# Mutating a minibinder against adenylate kinase

The target was adenylate kinase from a Planctomycetota bacterium.

Target sequence: MVKLPDNVVFFGPPGVGKGVQASRLSERRGMVHFSMGDALRGEVAEGTELGESIRKALVRGEFASDEVVLGVLEKHLDRGGPVTGLILDGFPRTMAQAEKLEEMLRRRGGELSRVLLLDAGSEILLARLTGRLLCGHCNKTYHKLFKAPRREGVCDGCGEELSRRDDDCESVQLERLNTYRYLTEPLTSFYRQRDLLDVIDGSGSIEEVSDRIDRSLGDI

Starting binder: QKEDKDDKKSEKRAKLFAKIFVKAHKDDKDDELVDILELVIKNGSKKFYRKLMKRLEKENPKLFDKVIPLLIDMYFDDPFGALFIRGKKKQ

However plausible they look, the structures and binding effects described here were computed, not measured.

## Trial 1: E38→L, R50→F and L83→V

Together, these mutations were predicted to be neutral. Binder position 38 lost its salt bridge to target R176. F50 lay against the target's V59 and R60, giving up the arginine's salt bridge to E62 and hydrogen bond to the R60 backbone. Position 83 had no stable contact either way. The binder shifted, and new packing may have offset the polar losses. The starting design remained the incumbent, the best so far.

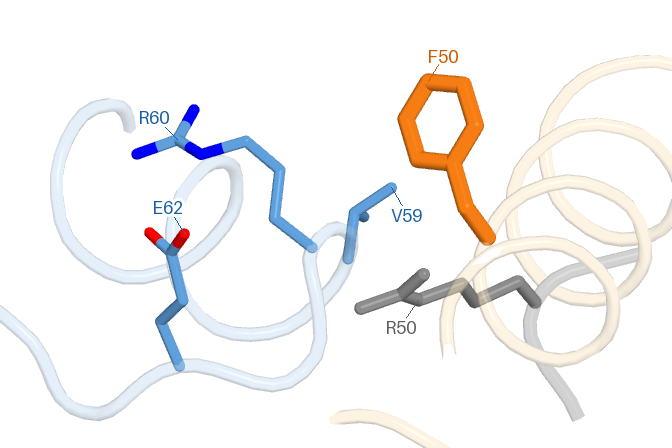
R50→F beside target V59, R60 and E62, with the old side chain gray, the new one orange and target residues blue. Each close-up shows one of several predicted models, with close polar atoms joined by dashes; the text counts only contacts that most of the models share.

## Trial 2: E38→I and I85→T

This pair was predicted to be harmless but no help, and was not kept. I38 only grazed target R176, and neither residue at binder position 85 engaged the target. Twice removed without a net cost, the E38 salt bridge looked dispensable.

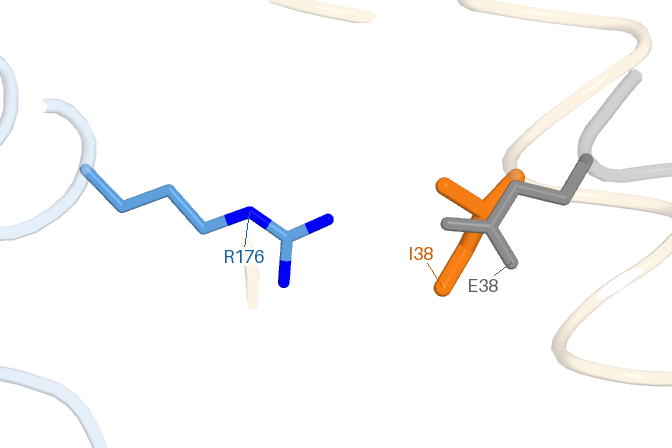
E38→I near target R176.

## Trial 3: F76→L and D78→E

Binding was predicted to stay about the same, so the incumbent stood. L76 still packed against target M36, L40 and F63, but no longer reached G37 or G90. E78 preserved the salt bridge to target R176, and both new residues made backbone hydrogen bonds with target R93, perhaps compensating for the smaller side chain at 76.

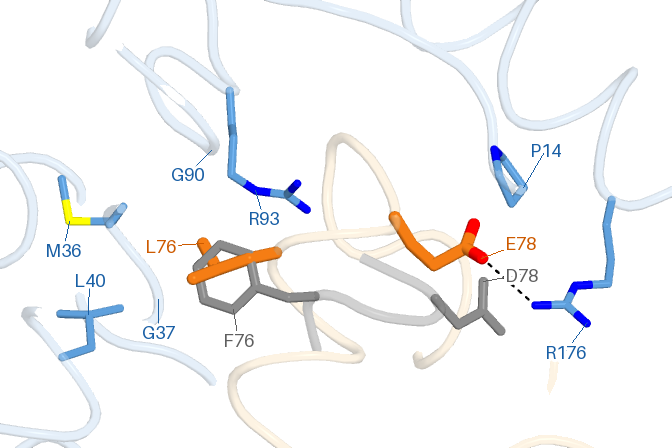
F76→L and D78→E with target M36, G37, L40, G90, R93 and R176.

## Trial 4: I68→V, D73→F and F80→L

These mutations were predicted to diminish binding and were dropped. V68 lost touch with target L58, while F73 forfeited the salt bridge to target R41 and gained little packing. L80 left the target's R93, Y180 and L183 for R176 and T179. Any of these changes could have contributed.

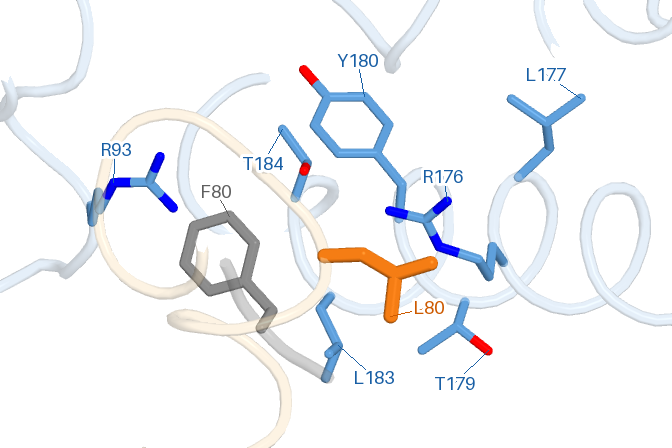
F80→L among target R93, R176, T179, Y180 and L183.

## Trial 5: E57→D, P69→K and L71→I

The combination was predicted to be deleterious and was discarded. D57, a methylene shorter than glutamate, lost the salt bridge to target R55. K69 still packed on target R41, though it placed a positive charge beside an arginine, and I71 still touched target L58. The broken salt bridge was the most visible suspect.

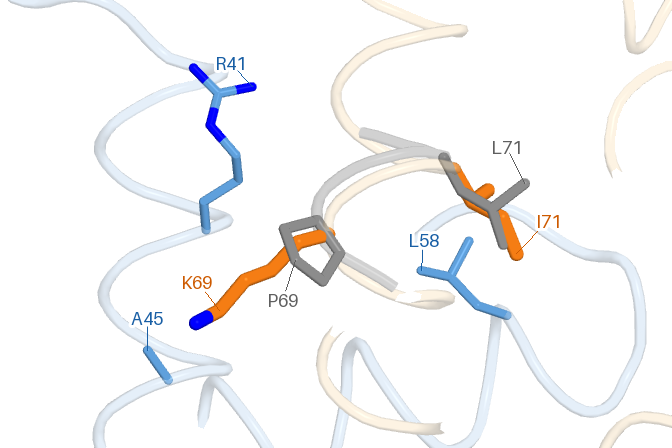
P69→K and L71→I near target R41 and L58.

## Trial 6: R50→N, E57→A and F64→S

This set was predicted to be harmful, leaving the incumbent in place. N50 merely brushed target residues 59–61, without the arginine's polar contacts. A57 lost the salt bridge to target R55, and S64 lost the ring's packing on target R55 and V59. Removing both charge pairing and nonpolar cover around R55 was probably costly.

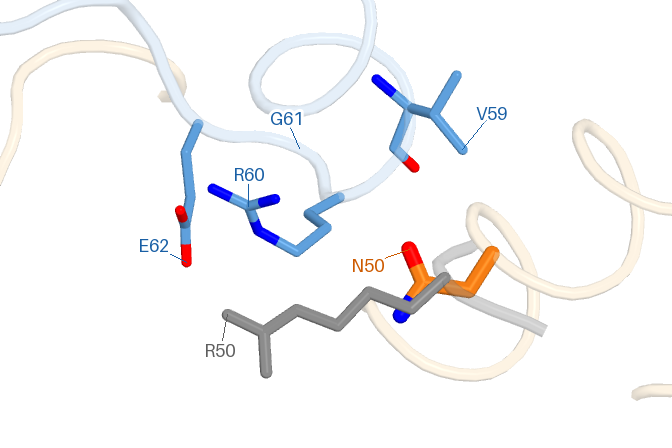
R50→N beside target V59, R60, G61 and E62.

## Trial 7: I68→L, F76→Y and K90→Y

These mutations were predicted to boost binding, and the variant became the incumbent. Y76 touched fewer target residues than phenylalanine had, but stayed against L40 and F63 and added a hydrogen bond to the A64 backbone. A hydroxyl can suit a hydrophobic site when such a partner is within reach. L68 kept target V44 and R55 but lost L58, and Y90 just reached target Y182. Elsewhere, binder D35 paired with target R165, so the gain had several possible sources.

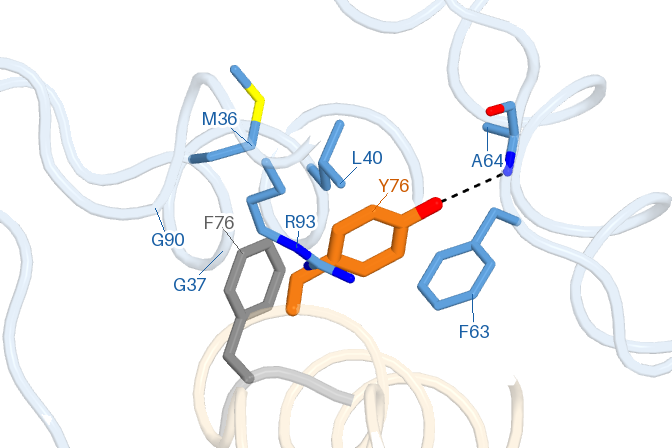
F76→Y among target M36, G37, L40, F63, A64 and R93.

## Trial 8: R50→N and Y76→F

The pair was predicted to diminish binding and was rejected. The binder shifted, and F76 recovered its broader packing but lost the hydrogen bond to target A64. N50 retained only packing on target R60. The result fitted a useful role for the tyrosine hydroxyl, although R50→N had also appeared in an earlier losing variant.

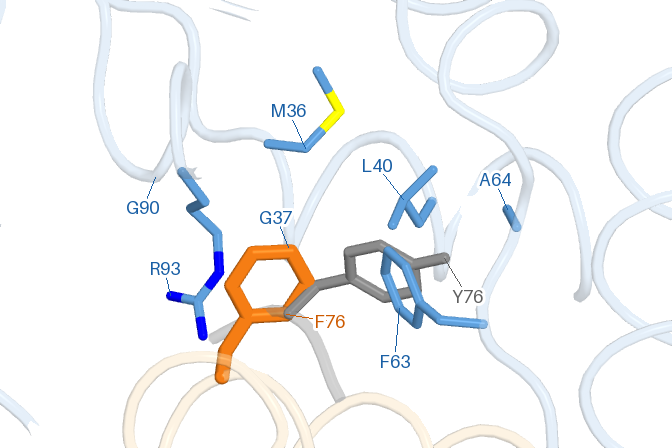
Y76→F among target M36, G37, L40, F63, A64 and R93.

## Trial 9: Y75→F, F80→Y and A82→L

This trio was predicted to be beneficial and was carried forward. F75 held on to target L58 and G61 while releasing E62, F63 and R93. At binder position 80, the phenylalanine had by now settled against target P14 and R176; tyrosine packed on E175 and R176 and hydrogen-bonded to E175. L82 extended the alanine's contact with target F63 to include L183. The new hydrogen bond and added nonpolar contact may both have helped.

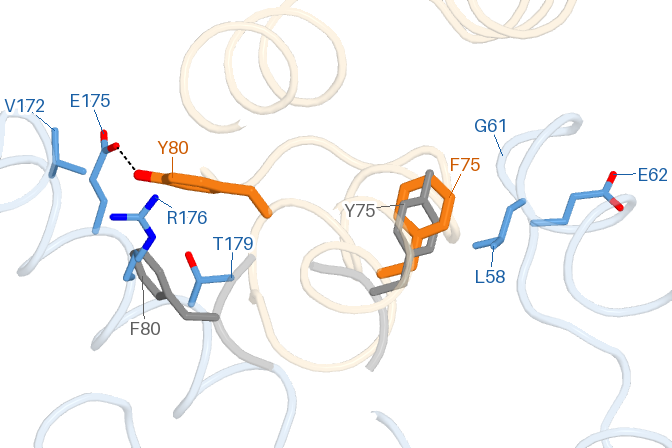
Y75→F and F80→Y with target L58, G61, E62, E175 and R176.

## Trial 10: Y49→A, E57→L and D77→P

These mutations were predicted to diminish binding sharply and were not kept. The variant could not be placed reliably on the target, so only the old contacts offered clues. Binder Y49 had packed on target L58, R60 and G61 and hydrogen-bonded to the L58 backbone, while E57 had paired with target R55. D77 had made little contact, but proline might have strained the end of its helix.

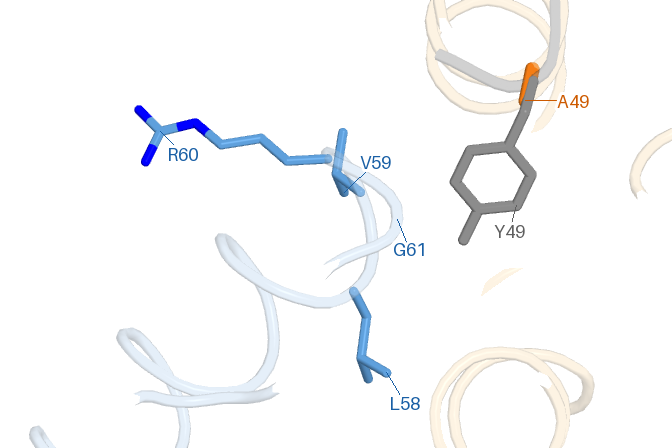
Y49→A, laid onto the earlier design's pose, with target L58, V59, R60 and G61.

## Trial 11: M53→I, L71→W and F75→W

The set was predicted to be strongly deleterious, and the incumbent stayed. No trustworthy binding arrangement emerged. Binder M53 had rested on target V59, and L71 and F75 had both packed on target L58. Two tryptophans a helical turn apart may have overcrowded that patch.

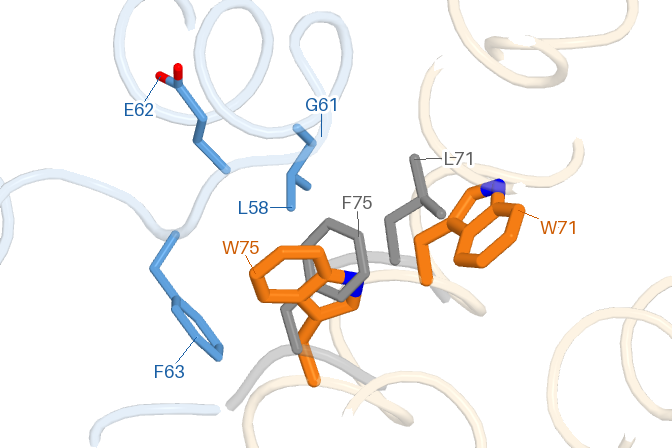
L71→W and F75→W near target L58, G61, E62 and F63.

## Trial 12: V34→E and L82→E

This pair was predicted to be helpful and gave a new incumbent. E34 formed a salt bridge with target R165, where valine had made no lasting contact, and binder D35 regained its own bridge to that arginine. E82 preserved the leucine's packing on target F63 and L183 and added a salt bridge to R93. Glutamate seemed to suit this mixed site, offering methylenes for packing and a carboxylate for the arginine.

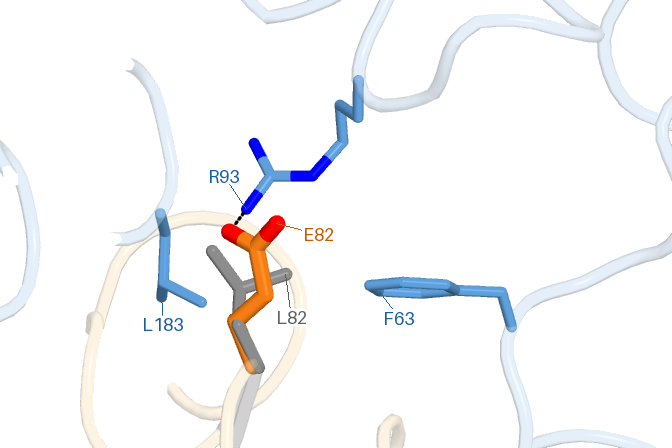
L82→E with target F63, R93 and L183.

## Trial 13: E34→A, D35→V and R50→Q

These mutations were predicted to be neutral and were not adopted. A34 and V35 gave up the salt bridges to target R165, though removing D35 also relieved a like-charge approach to target D167. Q50 kept the packing and backbone hydrogen bond at target R60 but lost the bridge to E62. These salt bridges therefore looked optional, which pointed indirectly to E82 as the source of the preceding gain.

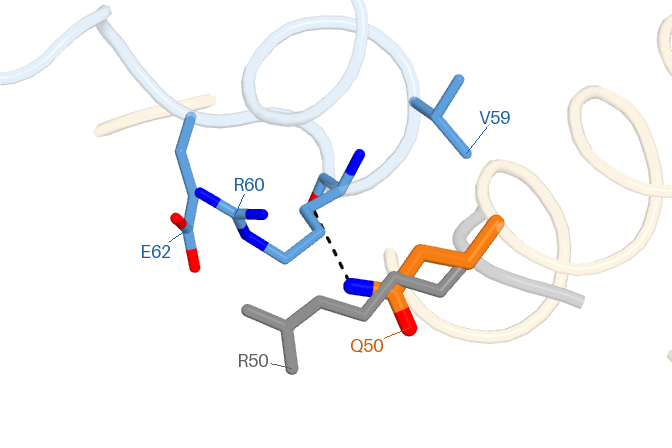
R50→Q beside target V59, R60 and E62.

## Trial 14: Y49→F, R50→K and Y80→P

This combination was predicted to be very harmful and was discarded. F49 packed along target residues 59–61 but lost the hydrogen bond to the L58 backbone. K50 kept only packing on target R60, despite retaining the charge. P80 traded target E175 and R176 for L183. Every substitution removed a hydrogen bond, so the loss may have been cumulative.

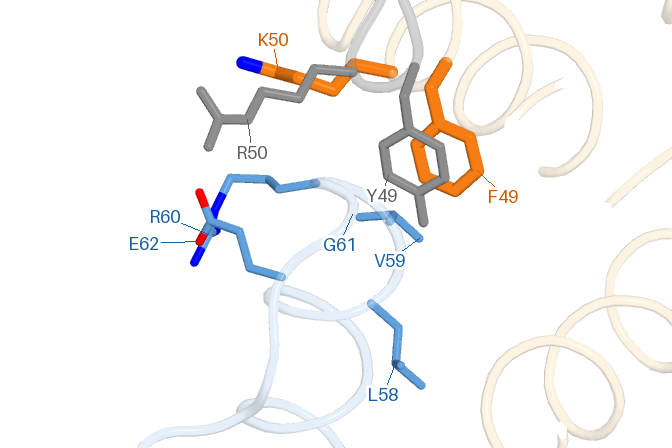
Y49→F and R50→K along target L58, V59, R60, G61 and E62.

## Trial 15: F64→V, Y76→L and I85→T

These mutations were predicted to diminish binding greatly and were dropped. V64 scarcely reached target R55 and V59. L76 lost target L40 and the hydrogen bond to A64, T85 lost the isoleucine's packing on target E62 and F63, and the binder moved. L76 and T85 had been tolerated earlier, but at that stage there had been no A64 bond or position 85 contact to lose.

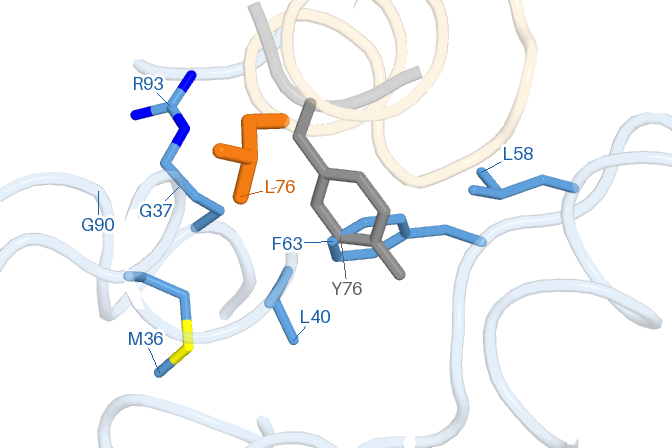
Y76→L among target M36, G37, L40, F63 and R93.

## Trial 16: Y49→H and K88→F

The pair was predicted to be deleterious, so the incumbent held. H49 preserved the hydrogen bond to the target's L58 backbone but no longer packed on G61, and the neighboring binder residues K46 and R50 lost their polar contacts with that loop. F88 gained packing on target Y182, apparently too little to compensate. Tyrosine's shape may have mattered as well as its hydrogen bond.

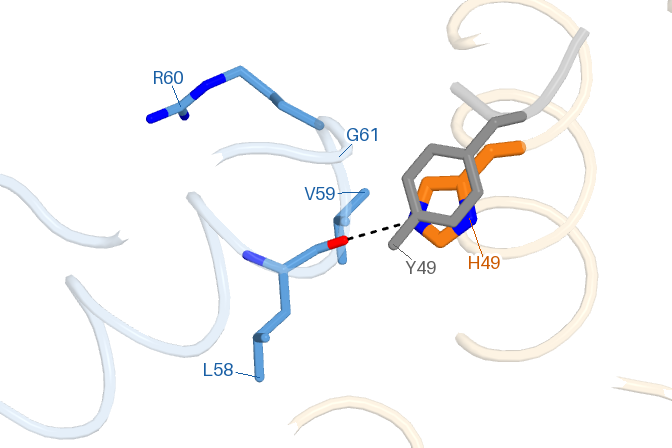
Y49→H beside target L58, V59, R60 and G61.

## Trial 17: L71→V and P79→K

These mutations were predicted to be harmful and were rejected. V71 still touched target L58. K79 abandoned the proline's packing on target R176, T179 and Y180 and came close to R132, while binder D78 lost its salt bridge to R176. Lost packing and charge repulsion offered a likely explanation.

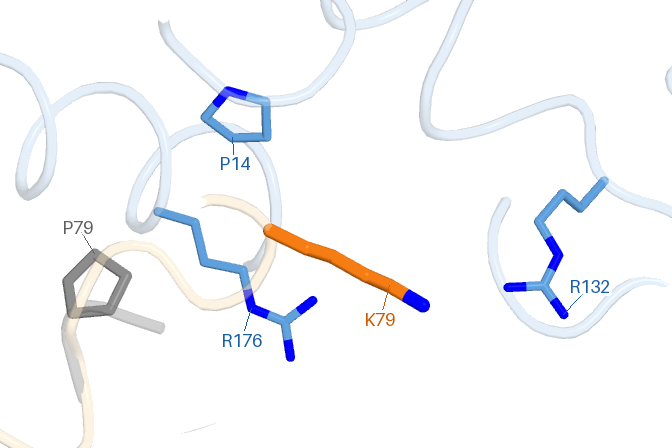
P79→K near target P14, R132 and R176, with the old binder laid onto the new pose.

## Trial 18: Y49→D, R50→Y and E82→Q

This set was predicted to diminish binding severely and was not kept. D49 made no persistent contact, and Y50 only packed on target R60. Q82 stayed on target F63 but lost L183 and the salt bridge to R93. Since phenylalanine had been tolerated at binder position 50, the losses at 49 and 82 seemed likelier causes.

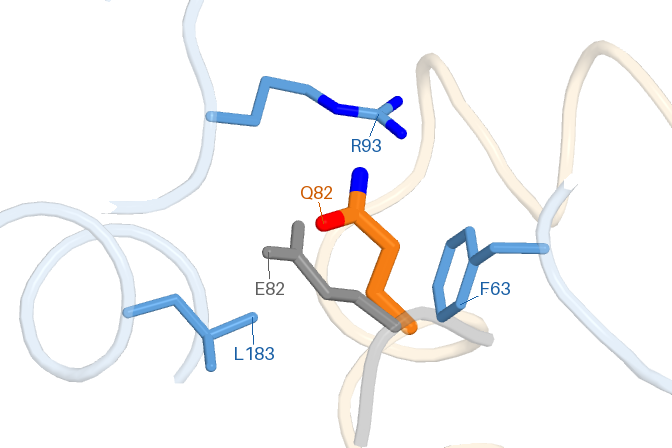
E82→Q with target F63, R93 and L183.

## The final design

The best design came from trial 12 and was predicted to bind far better than the start, with a confidently modelled interface. It carried V34→E, I68→L, Y75→F, F76→Y, F80→Y, A82→E and K90→Y.

Final binder: QKEDKDDKKSEKRAKLFAKIFVKAHKDDKDDELEDILELVIKNGSKKFYRKLMKRLEKENPKLFDKVLPLLIDMFYDDPYGELFIRGKKYQ

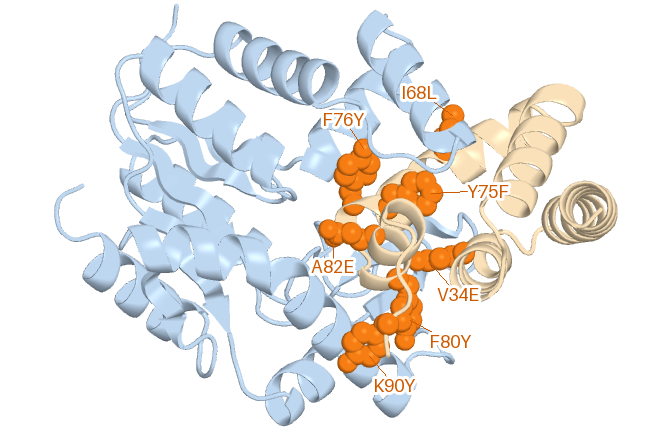
The final complex, with the target pale blue, the binder pale orange and side chains that differ from the start as orange spheres.

## What this target wants from a binder

Mutations always came in groups, so preferences at single positions remained inferences. The predictions favored tyrosines that combined packing with a hydrogen bond: binder Y49 at the target's L58 backbone, Y76 at L40, F63 and the A64 backbone, and Y80 at E175. Every variant that replaced one of these fared worse.

They also favored hydrophobic cover over target L40, V44, L58 and V59, supplied by binder M53, F64, L68, L71, I72 and F75, with P79 against target T179 and Y180. Glutamate was preferred at binder positions 57 and 82, reaching target R55 and R93. The acids at binder positions 34, 35 and 38 looked optional, and position 50 tolerated glutamine or phenylalanine in place of arginine.

The predictions argued against shrinking binder F64, crowding target L58 with tryptophans, and placing lysines beside the target's arginines, as at binder positions 69 and 79.